The target is a bacterial acetyltransferase.

Target sequence: MQVTSVSVEEFDRLVEVWEAAVRATHHFLSEEDIAHFRPLVRNEFLQAVSLFAVRDARGVVTGFAGVANGKLEMLFVHPAHHGAGIGRCLVEHAIEAHEVVEVDVNEQNPQAVGFYERLGFSTYRRSPTDGMGKPFPILHMRLRAPRRQDDEERRGHEA

Starting binder sequence: MSEERRKEVVEFFEKKAEFLKTQQEGKENAPFISDEDYELIKKVIEKLKKDELTDEEAEKYKEFLRALLRKAMRQFGPFIGAGYYEFYKNR

Computed backbone of the complex, before any changes:
């Protein structure tokens, strides 16, 4: 599974992936909300981050991530491709190639918290509200220092 | 930089500064761009039009605007964030 850059000509496809992923949380966003945010994502927010994507065999984007200044700002996987390890692949690339060390996750999303914990992040700070002041607590997560697995595994086996 | 690239960079600055200024209506206590920073960006735009910035200077101001855009993006809440939508599909 390879991660590639994204050109501006592909932004309409990124919006399709974003919209499909967002509709998977239909209970939280109305159609009016999606229509309001679609042009903001397309024209403003995709331009604020460094973008990279995973593609299917035909070259069509199936998931993408956006990063800036060591922080993972966006991660969207098309719902039809969930469970294929695309999210993990994108985050591992963000860490390895873009030196990402931080991500923010809603406290009310324990499965996403668990996802990032399995990738080596841990919570270091909590905000009781989100960036708009709404009562949605945010967990600020930071990548732990790399483990020396070869040394630890060998020592553990010998013990 | 080429004349074509300079026009593209000017357009980026103009559109993003105007977006940030417009989106701060009703946010007097926490604006996306201060009046001081907006005036600075207007001066940067004039210098770009006159080819009076180095490529390095232009890139630093471009990243400054991108940082403000990211701040605005985060204020639109969980539908943009890196963990929100993965949660609902990884269940």
């Amino acid at each position: 599974m390879q991660v590639t850059s994204v050109s501006v000509e592909e932004f309409d496809r990124l919006v399709e992936v974003w919209e499909a992923a967002v509709r998977a949380t239909h209970h939280f966003l109305s159609e009016e909300d999606i229509a309001h945010f679609r042009p903001l994502v397309r024209n403003e927010f995709l331009q604020a981050v460094s973008l990279f994507a995973v593609r299917d065999a035909r070259g069509v984007v199936t998931g993408f991530a956006g990063v800036a200044n060591g922080k993972l700002e966006m991660l969207f996987v098309h719902p039809a491709h969930h469970g294929a390890g695309i999210g993990r692949c994108l985050v591992e690339h963000a860490i390895e190639a873009h030196e990402v060390v931080e991500v923010d996750v809603n406290e009310q999303n324990p499965q996403a918290v668990g996802f990032y914990e399995r990738l080596g992040f841990s919570t270091y700070r909590r905000s009781p509200t989100d960036g708009m002041g709404k009562p949605f607590p945010i967990l600020h997560m930071r990548l732990r220092a790399p483990r020396r697995q070869d040394d630890e595994e060998r020592r553990g086996h010998e013990a | 930089m080429s004349e074509e690239r300079r026009k593209e960079v000017v357009e980026f600055f103009e559109k993003k500064a105007e977006f940030l200024k417009t989106q701060q209506e009703g946010k007097e206590n926490a604006p996306f761009i201060s009046d001081e920073d907006y005036e600075l960006i207007k001066k940067v735009i004039e210098k770009l039009k006159k080819d009076e910035l180095t490529d390095e200077e232009a890139e630093k101001y471009k990243e400054f605007l991108r940082a403000l855009l990211r701040k605005a993006m985060r204020q639109f809440g969980p539908f943009i964030g890196a963990g929100y939508y993965e949660f609902y599909k990884n269940r």

All structures and binding effects here are computed predictions, not experimental measurements.

The first step makes F19W, F76S, F79V and Y85H in the starting binder, the initial baseline. Phe19 rests on target Leu40 and Glu44, Phe76 and Phe79 share target Phe37, and Tyr85 meets target Thr25 and Phe76. The calculation strongly disfavors the set, and the baseline stays. No reliable pose emerges, possibly because so much aromatic packing changes at once.

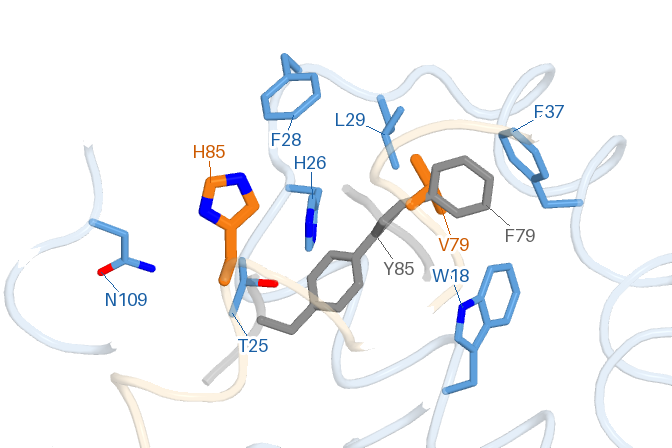
Y85H and F79V near target Thr25, Leu29 and Phe37, with old side chains gray, new ones orange and target residues blue. These views use one predicted model apiece and draw its polar contacts as dashes; the description keeps to bonds found in a majority of the models.

Next come F19E, at the ring lying against target Leu40 and Glu44, and F87K, at a position without a steady partner. The predicted loss is large, and both are dropped. The binder's placement becomes uncertain; glutamate may sacrifice packing while repelling target Glu44.

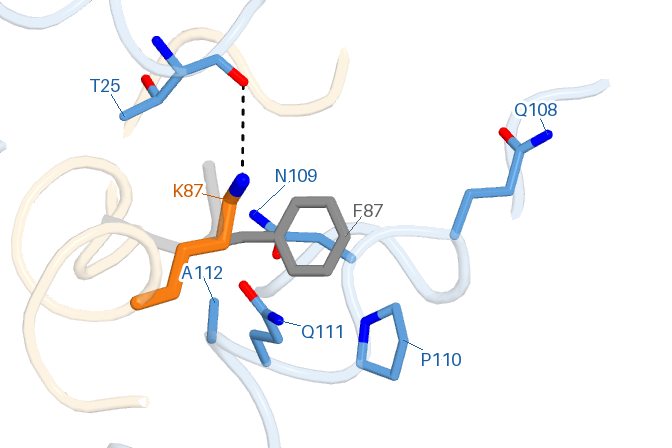
F87K near target Asn109 and Gln111.

F19L changes the same ring, alongside A82K, where alanine only grazes target Leu75. The pair is predicted to be very harmful and is discarded. There is no dependable complex to inspect, and leucine's effect cannot be separated from lysine's.

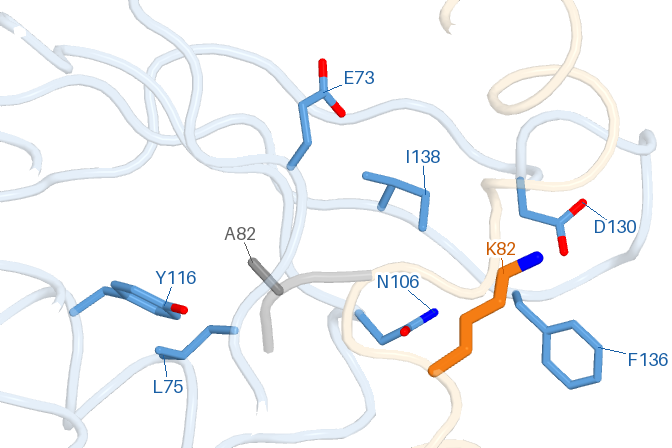
A82K near target Leu75 and Tyr116.

The next step combines R70K, G83I, Y84S and R91H. Arg70 hydrogen-bonds to the target Ala48 backbone, and the Gly83 backbone to target Asn109; Tyr84 brushes target Thr25, and Arg91 meets target Gln111. A large predicted loss leaves the baseline unchanged. Docking is unresolved, perhaps because branched isoleucine restricts a loop that needs glycine's flexibility.

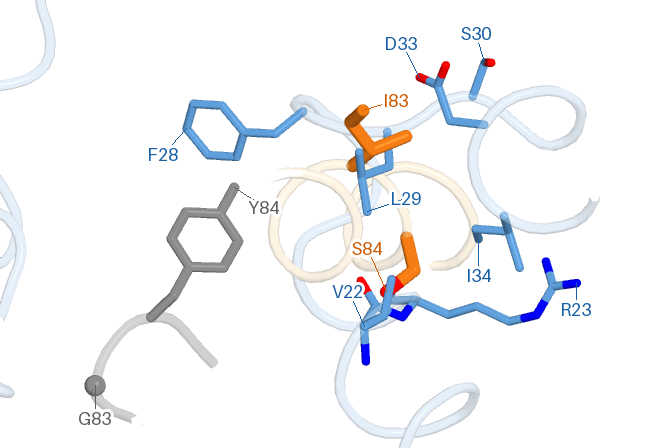
G83I and Y84S near target Phe28 and Leu29.

F12L, R66D, F79W and Y88H follow. Phe12 skims target Gln47, Arg66 bonds to the target Val49 backbone, Phe79 contacts target Leu29 and Phe37, and Tyr88 has no regular partner. The set is heavily disfavored and dropped. No pose is trustworthy, though aspartate's inability to donate arginine's hydrogen bond could contribute.

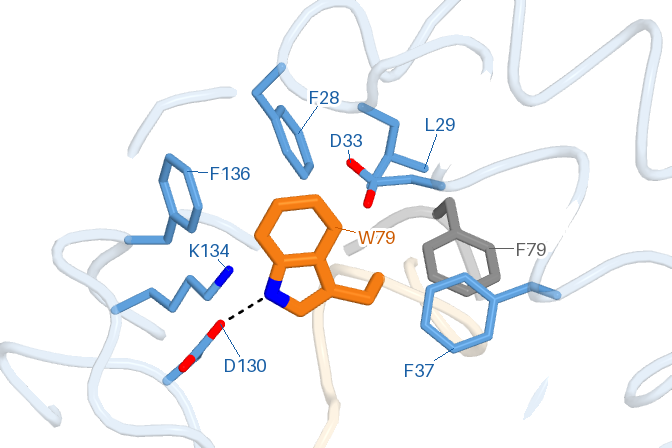
F79W near target Leu29 and Phe37.

F19K, A82E, Y84D and F87E put charges in place of the ring on target Leu40 and loop residues with little or no contact. They are predicted to be very harmful and are not kept. The complex is poorly defined; the cost of stripping water from these charges is one possible cause.

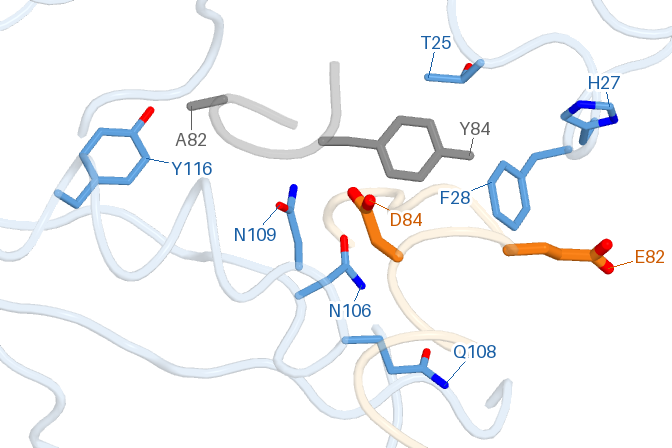
Y84D and A82E near target Thr25 and Asn106.

R70K shortens the side chain bonded to target Ala48, while F79G removes the ring against target Leu29 and Phe37. The calculation strongly disfavors the pair, so the baseline holds. The binder finds no convincing placement, plausibly through lost packing and a looser loop.

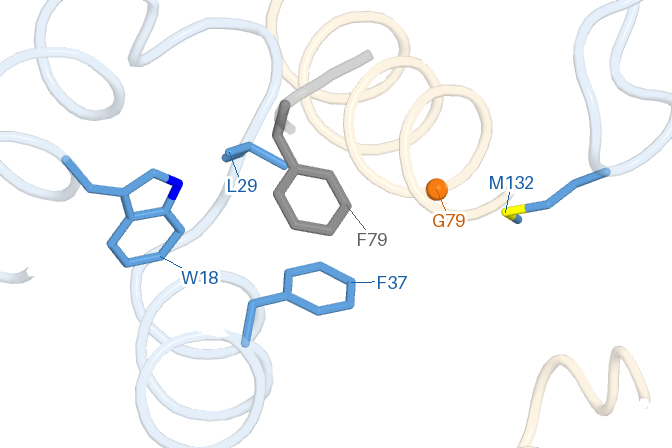
F79G near target Trp18, Leu29 and Phe37.

F19A, M73Y, G77S and F79K come together. Phe19, Met73 and Phe79 cover target Leu40, Phe45 and Phe37, respectively, while Gly77 has no steady contact. The predicted loss is large, and none is retained. The pose is uncertain, as might follow from disturbing several hydrophobic contacts.

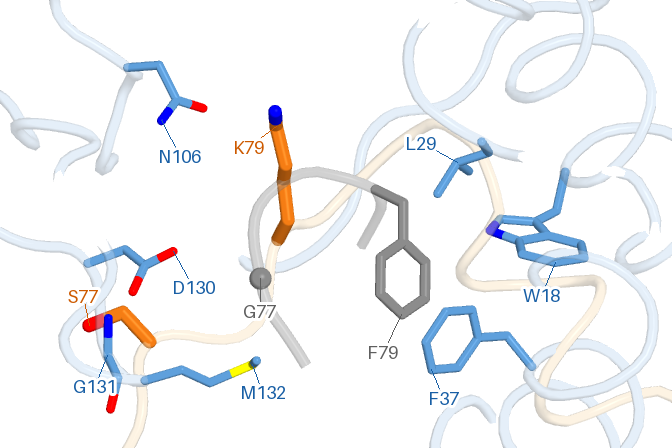
F79K and G77S near target Phe37 and Asp130.

A82K, at the light contact with target Leu75, is now paired with N90K, which replaces an unengaged asparagine. The pair is predicted to be harmful and is set aside. Without a reliable pose the cause is unclear, although lysine may be too bulky at binder position 82.

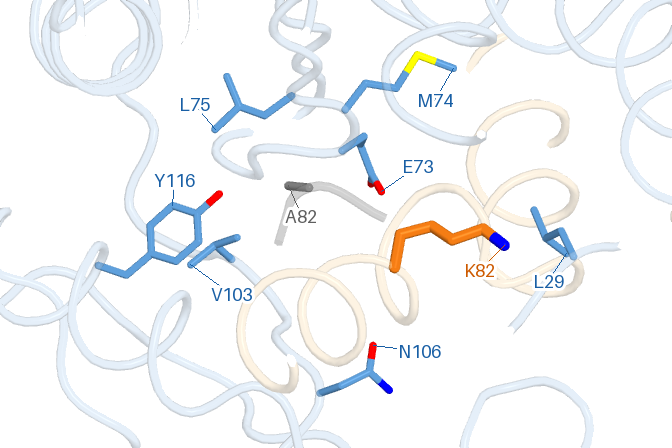
A82K near target Glu73, Met74 and Leu75.

F76H and P78K alter the binder loop, where Phe76 lies against target Phe37, Leu40 and Phe45, and Pro78 grazes target Asn106 and Asp130. The calculation favors the pair, which enters the baseline. His76 keeps the contact with target Phe37. Lys78 forms a salt bridge with target Asp33 and runs along target Phe28, Leu29, Phe37 and Phe136. The binder backbone also gains hydrogen bonds to target Asn106, Asp130 and Gly131. Lysine's hydrocarbon stem and charged tip may suit a hydrophobic patch edged by an acid, but neither substitution is tested alone.

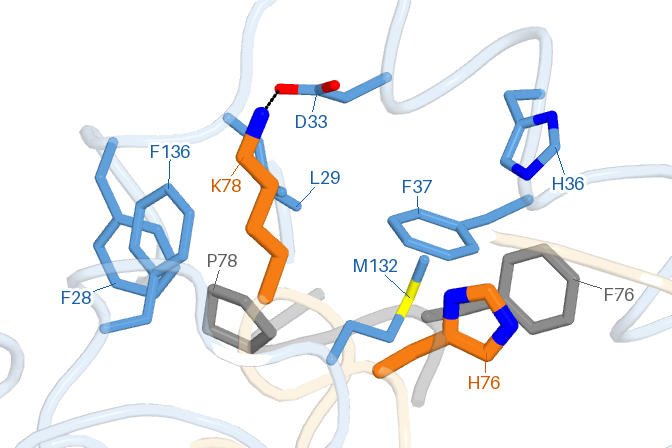
P78K and F76H near target Asp33 and Phe37.

The next substitutions are K16H, A72V, Q75R and Y84W. Lys16 forms a salt bridge with target Glu44, Ala72 lacks a partner, Gln75 pairs its backbone with target Gly131 and Met132, and Tyr84 rests on target Thr25. The set is predicted to be helpful and is carried forward. In a shifted pose, His16 hydrogen-bonds to target Glu44, Val72 reaches target Phe45, Arg75 bonds to the target Gly131 backbone, and Trp84 meets target Phe28. Binder Phe19 also gains target Phe45, and the Phe79 backbone bonds to target Trp18. Fuller hydrophobic packing may outweigh the hydrogen bonds lost at binder Gly77.

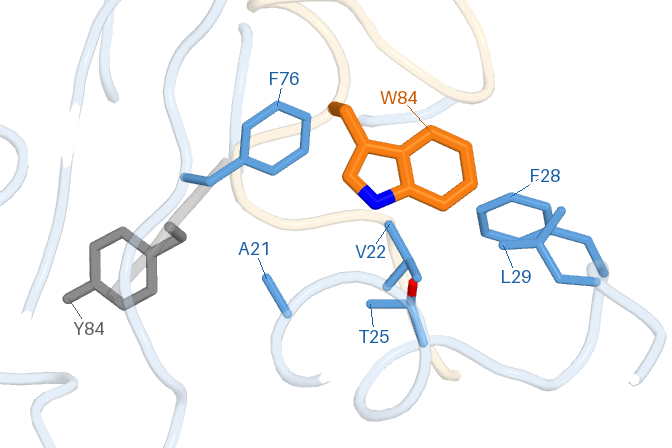
Y84W near target Thr25 and Phe28.

R70K, A82Q, Y85R and E86R are tried next. Arg70 still bonds to target Ala48, and Ala82 now nestles against target Leu72 and Met74, pairing backbones with target Glu73. Tyr85 contacts target Leu75 and Phe115, and Glu86 skims target Asn109. The predicted loss is large, and the baseline stands. The binder sits differently, with Lys70 on target Phe45, Arg86 on target His82, and Gln82 and Arg85 making only glancing contact. The long polar side chains probably fit poorly where alanine and tyrosine were packed.

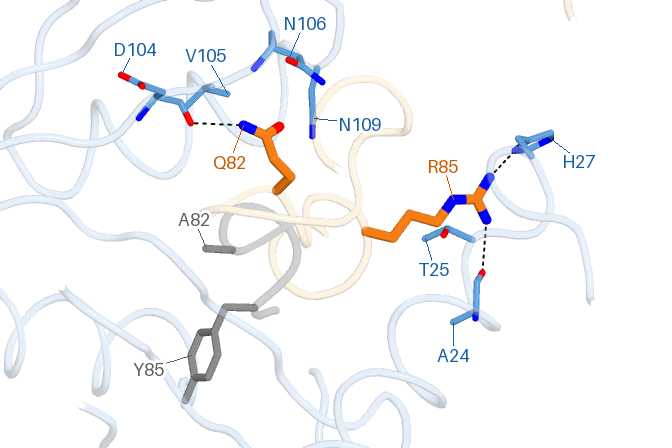
A82Q and Y85R near target Ala24, Asp104 and Val105.

Another step makes V9A, K15E, Y85F and R91Q. Val9 and Arg91 have no steady contacts, Lys15 bonds to the target Asn43 backbone, and Tyr85 lies among target Leu75, Val77, Gly87 and Phe115. The result is a predicted gain and becomes the baseline. Phe85 settles on target Val22 and Phe76, Ala9 stays unengaged, and Glu15 and Gln91 touch only lightly. Binder Ile80 trades target Phe45 for Met74 and Phe76, and binder Phe32 gains target Met132. Losing the hydroxyl may let the ring occupy a nonpolar site, though its share of the gain is unknown.

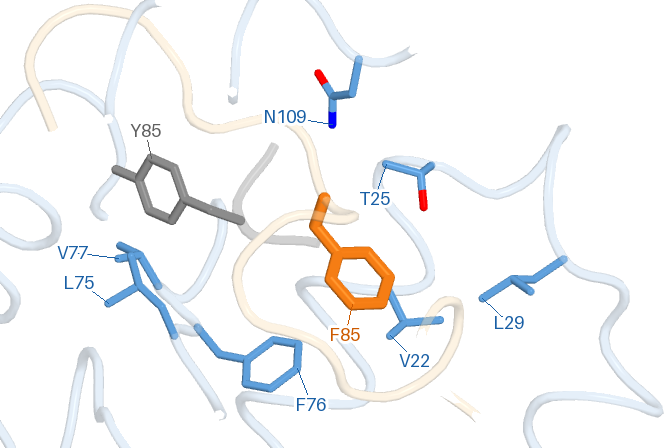
Y85F near target Val22 and Phe76.

R70W and V72Y place aromatic rings on the binder's third helix, where Arg70 contacts target Ala48 and Ala68 and Val72 touches target Phe45. The pair is strongly disfavored and discarded. No clear pose remains, suggesting that the rings may crowd this helix face.

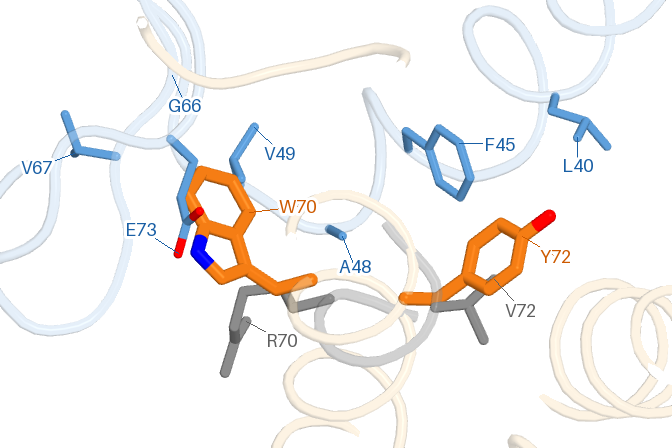
R70W and V72Y near target Phe45 and Ala48.

W84S and Q91Y follow. Trp84 now lies against target Asn106, Asp130, Phe136 and Ile138, while Gln91 brushes target His82. The pair is predicted to be harmful and is not adopted. The pose shifts, putting Ser84 on target Phe76 and Tyr91 on target Arg88. Binder Lys78 regains its salt bridge, but Phe79 loses target Trp18, Leu29 and Asp33. The new contacts apparently cannot replace the broad aromatic packing.

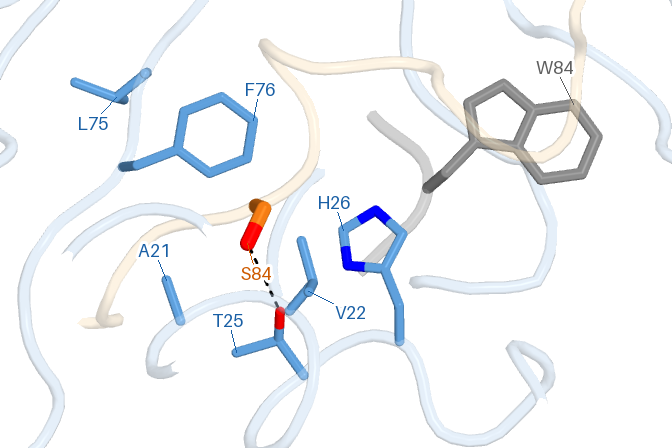
W84S near target Val22 and Phe76.

E63A, R66P, F79Y and F85M are made together. Glu63 grazes target Asn69, Arg66 leans on target Ala48, Phe79 covers target Leu29 and Phe37, and Phe85 meets target Val22 and Phe76. The predicted loss is large, so the baseline is retained. Placement is unreliable; proline may disrupt the helix, and the altered loop side chains may pack less well.

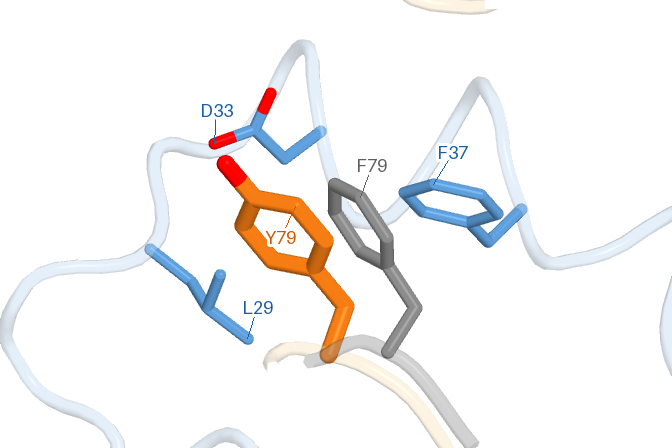
F79Y near target Leu29, Asp33 and Phe37.

I80V trims a side chain touching target Val41, Met74 and Phe76, and A82P replaces the alanine whose backbone bonds to target Glu73 and Tyr116. The calculation heavily disfavors the pair, and both are dropped. No credible pose results. Proline lacks an amide hydrogen and may break the backbone pairing, while valine may leave a gap.

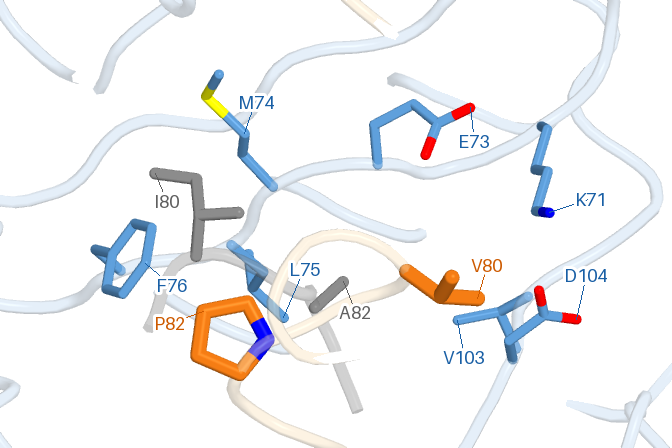
A82P and I80V near target Glu73, Met74 and Phe76.

F19L, L69A, F87M and Y88P come next. Phe19 contacts target Leu40, Glu44 and Phe45, Leu69 target Ala48, Phe87 target Leu75, Phe115 and Tyr116, and Tyr88 target His82. The set is predicted to be very harmful and is rejected. The complex is unresolved, perhaps because helix and loop packing are reduced together.

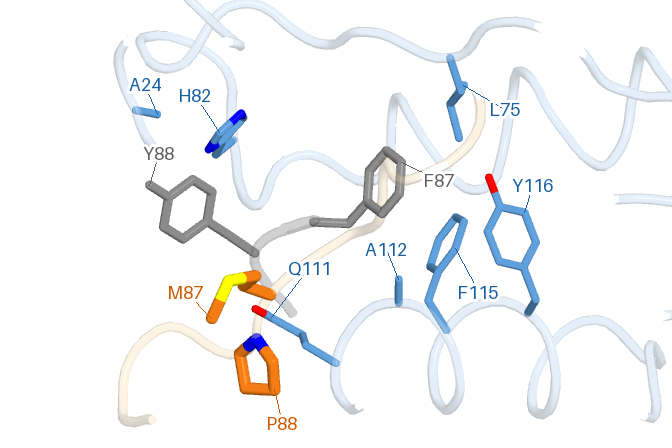
F87M and Y88P near target His82, Phe115 and Tyr116.

The best design overall carries V9A, K15E, K16H, A72V, Q75R, F76H, P78K, Y84W, Y85F and R91Q. It is a large predicted gain over the start, with a confidently modelled interface.

Final binder sequence: MSEERRKEAVEFFEEHAEFLKTQQEGKENAPFISDEDYELIKKVIEKLKKDELTDEEAEKYKEFLRALLRKVMRRHGKFIGAGWFEFYKNQ

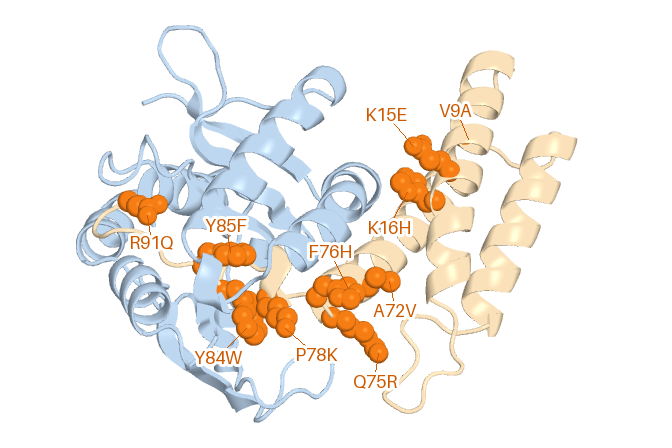
The final complex, with the target pale blue, the binder pale orange and side chains that differ from the start as orange spheres.

For this target, the predictions favor a binder whose helices cover the hydrophobic patch at target Leu40, Phe45 and Ala48, using aromatic Phe19 and aliphatic Leu69, Val72 and Met73. Polar contacts border that patch: His16 with target Glu44, Arg70 with the target Ala48 backbone, and Arg74 with target Glu73.

In the binder loop, they favor Phe79 against target Leu29 and Phe37, with His76 alongside, Ile80 and Phe85 around target Phe76, a broad Trp84 on target Phe136 and Ile138, and Phe87 on target Phe115 and Tyr116. Small Ala82 and Gly83 appear to let the backbone pair with target strands at Glu73 and Asn106. Binder Lys78 arrives with a predicted gain, but its salt bridge does not persist in the final model.

The calculations disfavor variants that replace binder Phe19, Arg70 or Phe79, shrink Trp84, enlarge positions 82 or 83, or put proline at contact positions. Every step changes several residues, so these preferences are inferred from combinations.